Side-chain substitutions in a minibinder against a HIT domain-containing protein

A tyrosine, offering both an aromatic ring to pack against and a hydroxyl to hydrogen-bond with, stood out at the binding site on the target, a HIT domain-containing protein. The binder was an 80-residue helical design. All structures and outcomes here were computed rather than measured, and real binding may differ.

Target sequence: MNDLSACPFCDRIQRGEYDGLSGAVAHFEPLNPVTPGHRLFVPTVHVEHPNWGAVGNAMNHAELHASGQPWDFNLITSSGAAATQSVPHLHIHYVPRRPDDGLHLPWTGQKRGHHA

Starting binder: SPADIARYKKEVAAEIRDAFAAAKRMGEKQDEKEAKQQAAIVTRDYAKRHGVSPEDEAELQAYFREQVRKNWPRLRKEIN

Computed backbone of the complex, before any changes:
């Protein structure tokens, strides 16, 4: 059994430090937002390994939030160190986008190779 | 008031059932400790939204913690 008190997202949720909670998904601003309105959608259950049910539930709540906002957006979840996951608790980034905001996706900021 | 506490218990119980259903959809098996933590999260969130006094919230927290313990054999089957 994982030590749930060692997980910063579990701790934050248990302390009530979030802006909303519905369907066992809490949401709050990350410590270092990358755009105005950047928000994490986090299951209240400590889910370390993504699965269809957990990802789908969290994405649904993130999309519901996004549909009420006026911006284009990305919904991003990352698994593993190579994808820069630093907290082993499933979370969905809602990242509102604006023209020329300077943010890159995997295909917009990398050197392209040629394939035959 | 006793009438307020009875109403809170009914409403929080419904929200706890919804949270357990969501957790089941997420496929994460829960033990009794985790189920108590989920119930505590829901109870705290309800208390915040409805302006429940700290004294009444403490009563609700104790109540639902005991309900999870008491009913764990049944709950284990329902939420896992």

On the binder's first helix, A22 lay against target G23, while M26 reached target P43, V45, G53, A54 and N57 and made a backbone hydrogen bond to N51. Binder E28, in the following loop, touched target V45. On the second helix, Q38 hydrogen-bonded to target T44, I41 rested against target I13 and Q14, and D45 engaged the target tyrosine, Y18. This design was the first lead, and every substitution below was made in the binder.

1. Once M26L/I41V was introduced, the predicted interaction with the target weakened. Leucine branches where the methionine had extended a flexible chain toward target G53, A54 and N57, and valine shortened the side chain facing target I13 and Q14. Either could have cost packing, but the variant could not be placed reliably on the target.

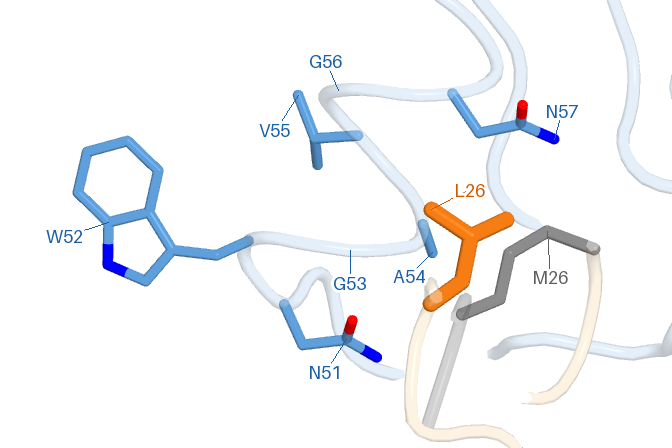
M26L overlaid on the earlier pose near target N51, G53, A54 and N57, with the old side chain gray, the new one orange and target residues blue. These views use one predicted model apiece and draw its polar contacts as dashes; the description keeps to bonds found in a majority of the models.

2. For the mutant Q38L/D45E, modelled binding diminished. Leucine cannot form the hydrogen bonds that Q38 had made to target T44, and glutamate lengthened the acid that had met target Y18. The new contacts were uncertain, and the starting design remained the current lead.

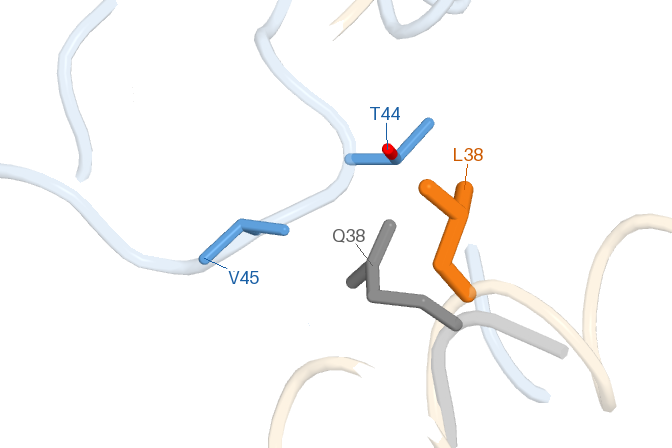
Q38L beside target T44 and V45.

3. The Q37S/R44K variant was predicted to bind more strongly than the current lead. On the second helix, Q37 had only grazed target L4 and Q14, whereas the shorter serine hydrogen-bonded to Q14. R44 had lacked a steady partner, whereas lysine lay against target R15 and G16. Either new contact may have helped, and both substitutions were carried forward.

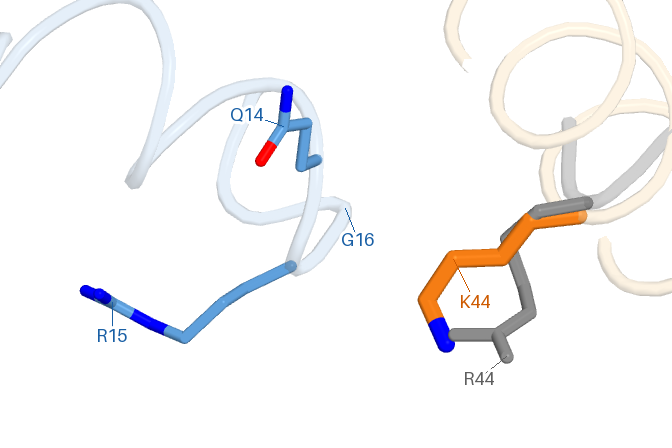
R44K with target Q14, R15 and G16.

4. Carrying E34F, the binder was expected to attach less firmly. E34, on the second helix, had only brushed target N2, and no dependable arrangement emerged for the phenylalanine. So faint a contact did not explain the loss.

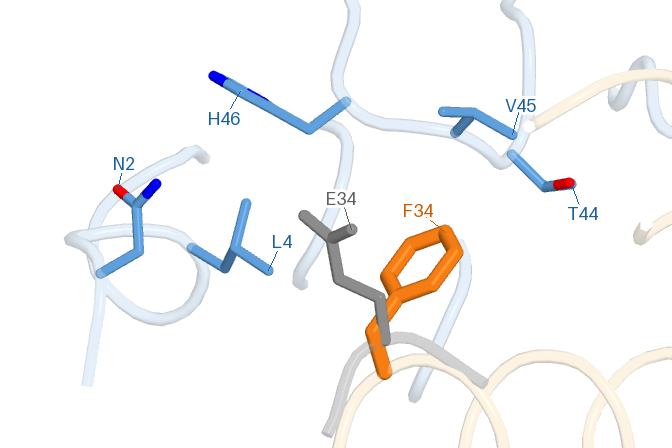
E34F near target N2, L4, T44, V45 and H46.

5. Introduced into the current lead, Q38T produced a large loss in predicted binding. Glutamine had hydrogen-bonded to both the backbone and side chain of target T44 while leaning on V45. Threonine is also polar but was probably too short to do the same, although its placement was unresolved. As a lone substitution, it showed that position 38 mattered.

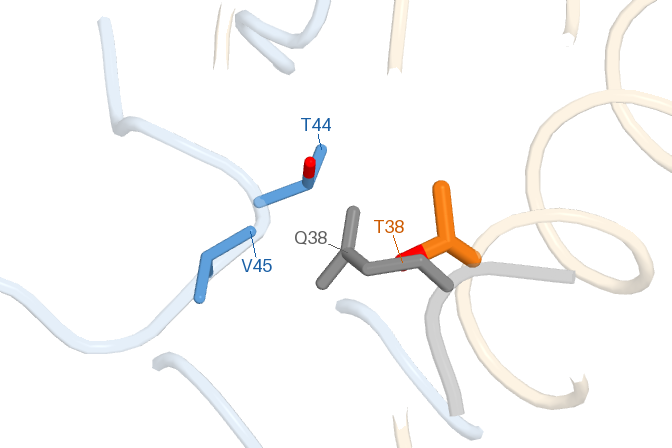
Q38T beside target T44 and V45.

6. M26I/K44A gave a far looser predicted binder than the current lead. Isoleucine put a branch next to the backbone where methionine had stretched toward target P43, G53, A54 and N57. Alanine removed most of the chain that had met target R15 and G16. No clear complex emerged, and the two effects could not be separated.

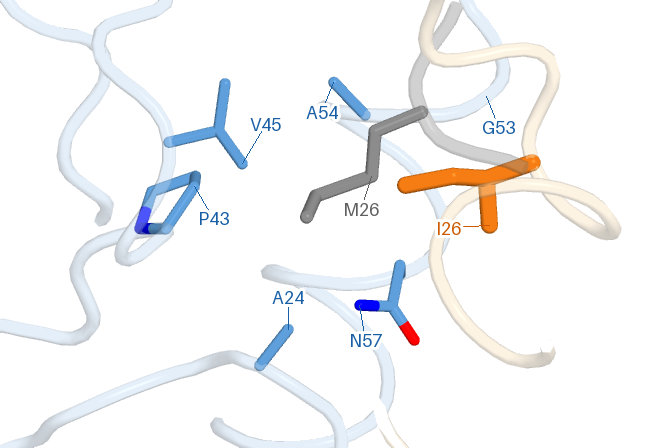
M26I among target A24, P43, V45, G53, A54 and N57.

7. Once A22M/E28F was introduced, the computed interaction weakened. A22 had sat against target G23, and E28 against target V45 and V47. Both replacements were bulkier, so crowding was plausible, but the modelled geometry was too uncertain to confirm it.

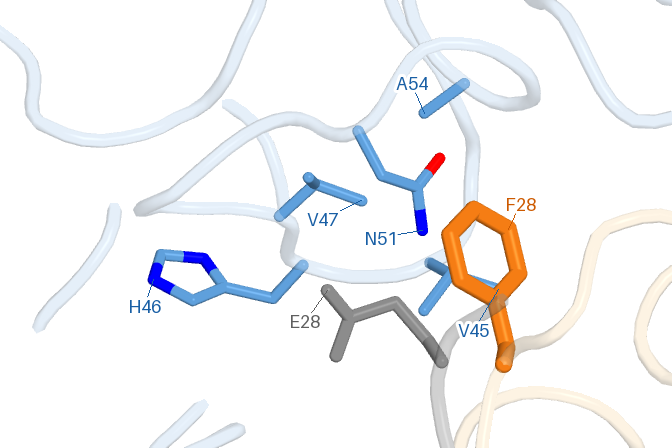
E28F near target V45, H46, V47, N51 and A54.

8. For the mutant R25Y/D45V, predicted binding diminished sharply. R25, on the first helix, had scarcely reached target G53, whereas D45 had hydrogen-bonded to target Y18 and packed against Y18 and L21. Valine's side chain cannot accept that bond, which made it the likelier cause, though it was not tested alone.

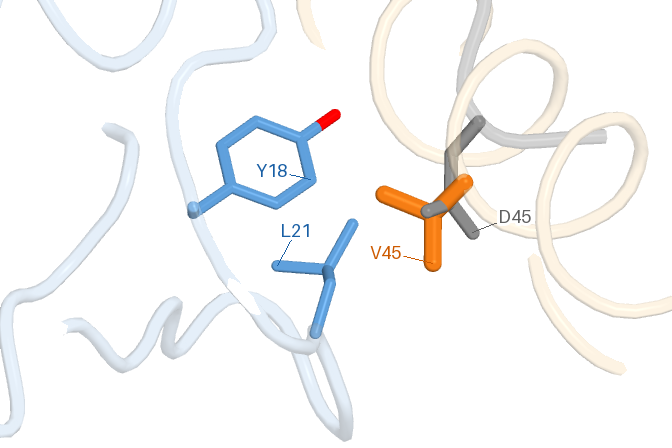
D45V with target Y18 and L21.

9. The R25M/I41V variant was predicted to bind far less strongly than the current lead. I41 had contacted target I13, Q14 and T44, while R25 had been marginal. Both variants containing I41V lost ground, which suggested that isoleucine's extra carbon was useful, but each carried a second substitution and neither gave a trustworthy complex.

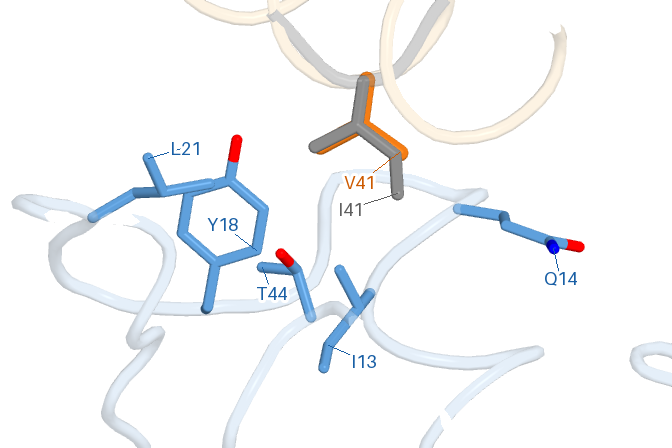
I41V overlaid on the earlier pose, with target I13, Q14, Y18, L21 and T44.

10. Carrying M26G/I41E, the binder was expected to attach much less firmly. Glycine removed the side chain that had spanned target P43, G53, A54 and N57, and glutamate put a charge where I41 had met the nonpolar target I13. Both helices presumably lost hydrophobic packing.

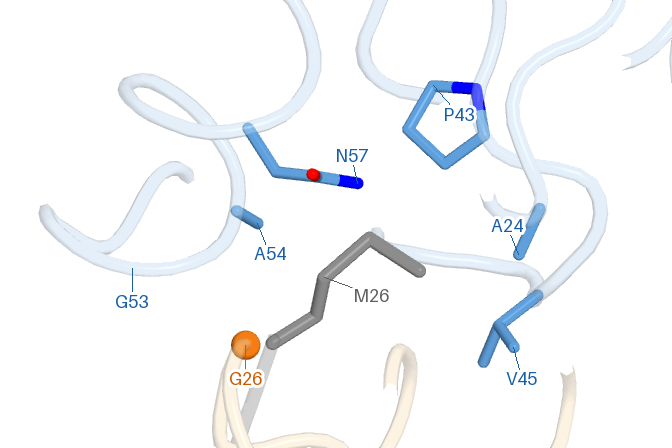
M26G overlaid on the earlier pose, with target P43, G53, A54 and N57.

11. Introduced into the current lead, K33L produced a loss in modelled binding. This second-helix lysine had made only a glancing contact with target N2, and the leucine variant had no well-defined placement. The contacts left this result unexplained.

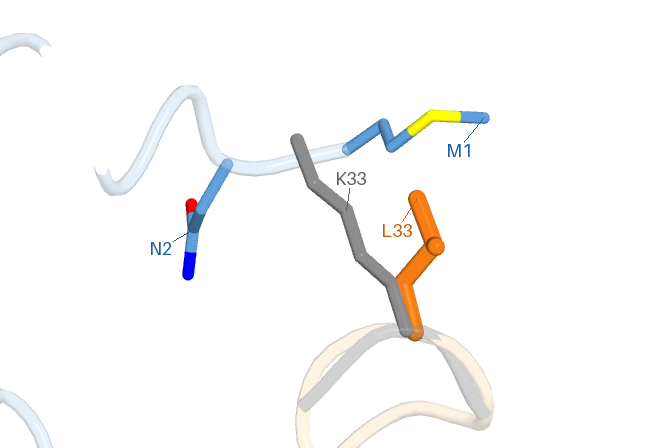
K33L near target M1 and N2.

12. E28I/Q38L gave a looser predicted binder than the current lead. Isoleucine was a reasonable chemical match for target V45 and V47, but leucine again removed the amide that had bonded to target T44. That loss could have masked any benefit in the loop.

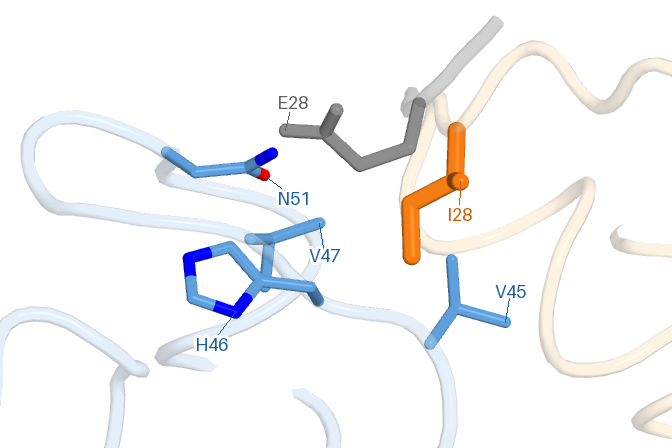
E28I beside target V45, H46, V47 and N51.

13. Once D31N/K44Y was introduced, the predicted interaction weakened greatly. D31, in the binder's loop, had held no lasting contact with the target, while K44 had lain along target R15 and G16. A rigid ring may have fitted there less well than flexible lysine, though an effect of D31N on the loop could not be excluded.

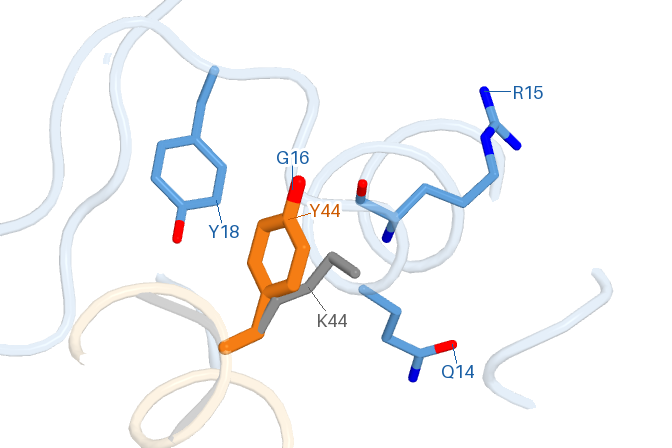
K44Y overlaid on the earlier pose, with target Q14, R15, G16 and Y18.

14. For the mutant R25P/M26T, computed binding diminished. Proline lacks the backbone hydrogen used in helical bonding and may have disturbed the first helix. Threonine lacked methionine's reach toward target P43, G53, A54 and N57. The Q37S/R44K design remained the current lead.

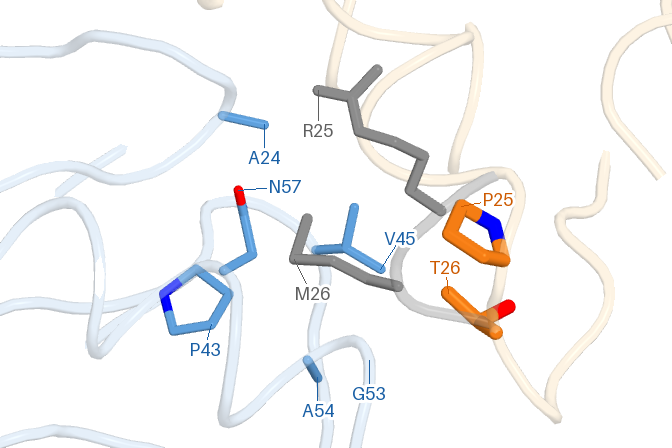
R25P/M26T overlaid on the earlier pose, with target P43, G53, A54 and N57.

15. The R25S/E28V variant was predicted to bind far more strongly than the current lead. Serine only skimmed target G53 and N57. Valine kept the loop's contact with target V45, though not V47, and binder M26 gained a contact with target A24. Removing a bulky arginine may have let the methionine settle, or valine may have suited the nonpolar V45 better than an acid did. Neither was isolated, and both were carried forward.

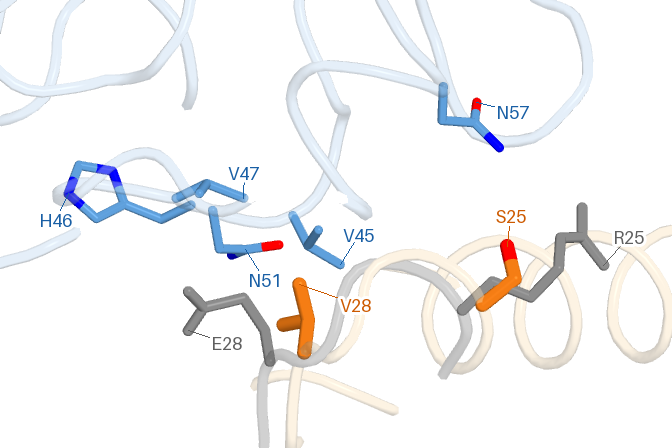
R25S/E28V with target V45, H46, V47, N51 and N57.

16. Carrying K44R/D45E, the binder was expected to attach less firmly. Arginine hydrogen-bonded to target Y18 and the backbone of I13 and Q14, replacing lysine's contacts with R15 and G16. Glutamate kept its hold on target Y18 but lost L21. The binder also shifted: Q30 gained target V45, but A22 left target G23, and M26 left target A24 and A54. The added hydrogen bonds apparently did not repay the lost packing.

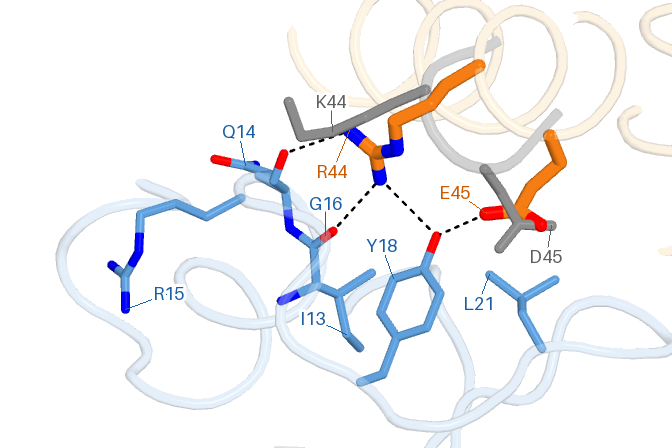
K44R/D45E with target I13, Q14, R15, G16, Y18 and L21.

17. Introduced into the current lead, M26N produced a large loss in predicted binding. Asparagine still touched target G53 and N57 but no longer reached A24 and A54. This single substitution suggested that the patch needed a long, unbranched, nonpolar chain, consistent with the losses in variants carrying leucine, isoleucine, glycine or threonine here.

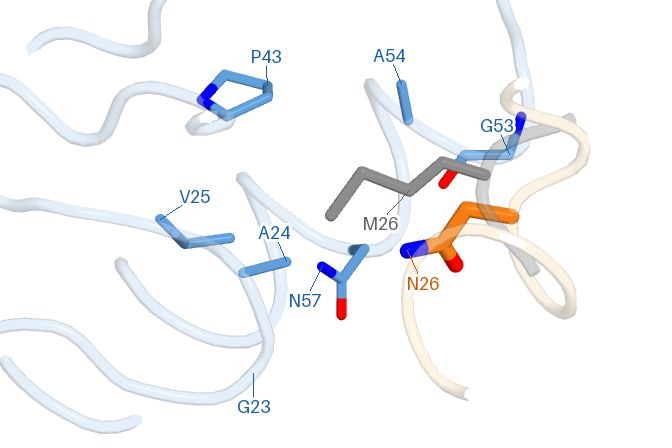
M26N among target A24, P43, G53, A54 and N57.

18. Q38T/K44E gave a far looser predicted binder than the current lead. Threonine had already been costly by itself opposite target T44. Glutamate reversed the charge facing target R15 and G16, but without a credible complex its own contribution was unknown.

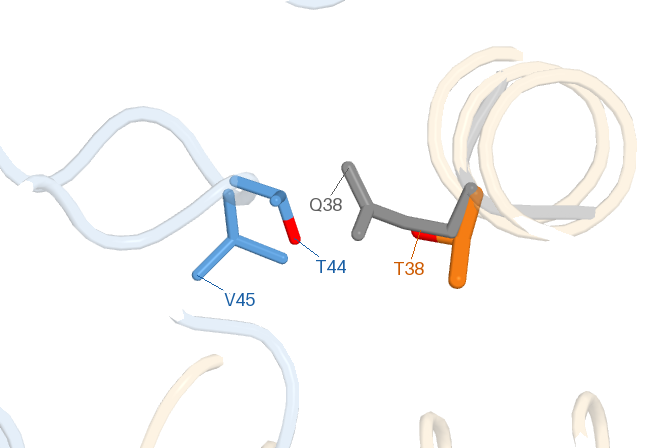
Q38T overlaid on the earlier pose, with target T44 and V45.

19. Once A23I was introduced, the predicted interaction strengthened greatly. Alanine, on the first helix, had hardly reached target V45, whereas isoleucine packed against both A24 and V45. The larger nonpolar chain probably filled spare room, and the gain came even though binder S37 lost its hydrogen bond to target Q14. The substitution was kept.

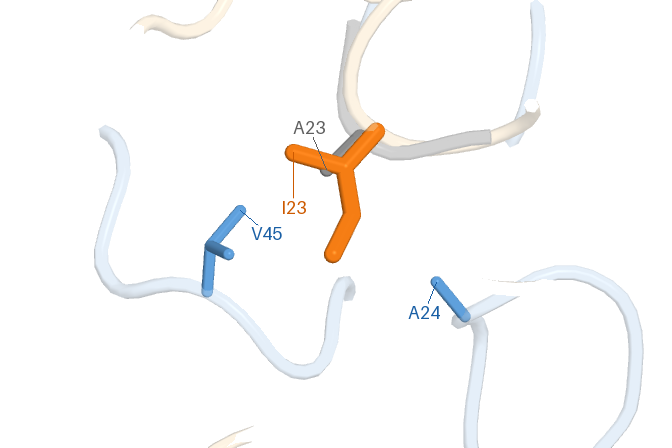
A23I beside target A24 and V45.

The best design overall carried A23I/R25S/E28V/Q37S/R44K. Its interface was modelled with confidence, and its predicted binding was far better than that of the start.

Final binder: SPADIARYKKEVAAEIRDAFAAIKSMGVKQDEKEAKSQAAIVTKDYAKRHGVSPEDEAELQAYFREQVRKNWPRLRKEIN

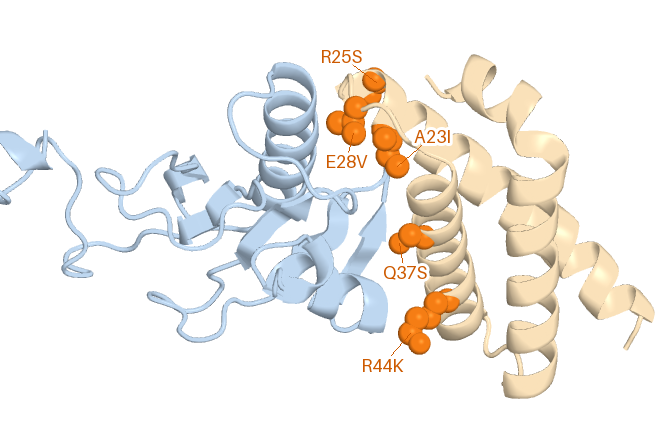
The whole final complex, with the target pale blue, the binder pale orange and side chains that differ from the start as orange spheres.

On the binder's first helix and loop, the predictions favored nonpolar packing: a long, flexible M26 against target A24, P43, G53, A54 and N57, and a branched I23 against target A24 and V45. Smaller residues surrounded them, with A22 on target G23, S25 hydrogen-bonded to target N57, and V28 on target V45 and V47 in the final model. S25 and V28 were supported only as a pair.

On the second helix, the predictions most clearly favored Q38, whose amide reached target T44. Paired substitutions also pointed to a full-sized hydrophobic I41 against target I13 and Q14, a flexible K44 along target R15 and G16, and the short acid D45 at target Y18. The changes to avoid were shortening or branching residue 26, removing the amide at 38, placing leucine at 33 or phenylalanine at 34, and lengthening 44 and 45 together, which added hydrogen bonds but cost packing on the first helix.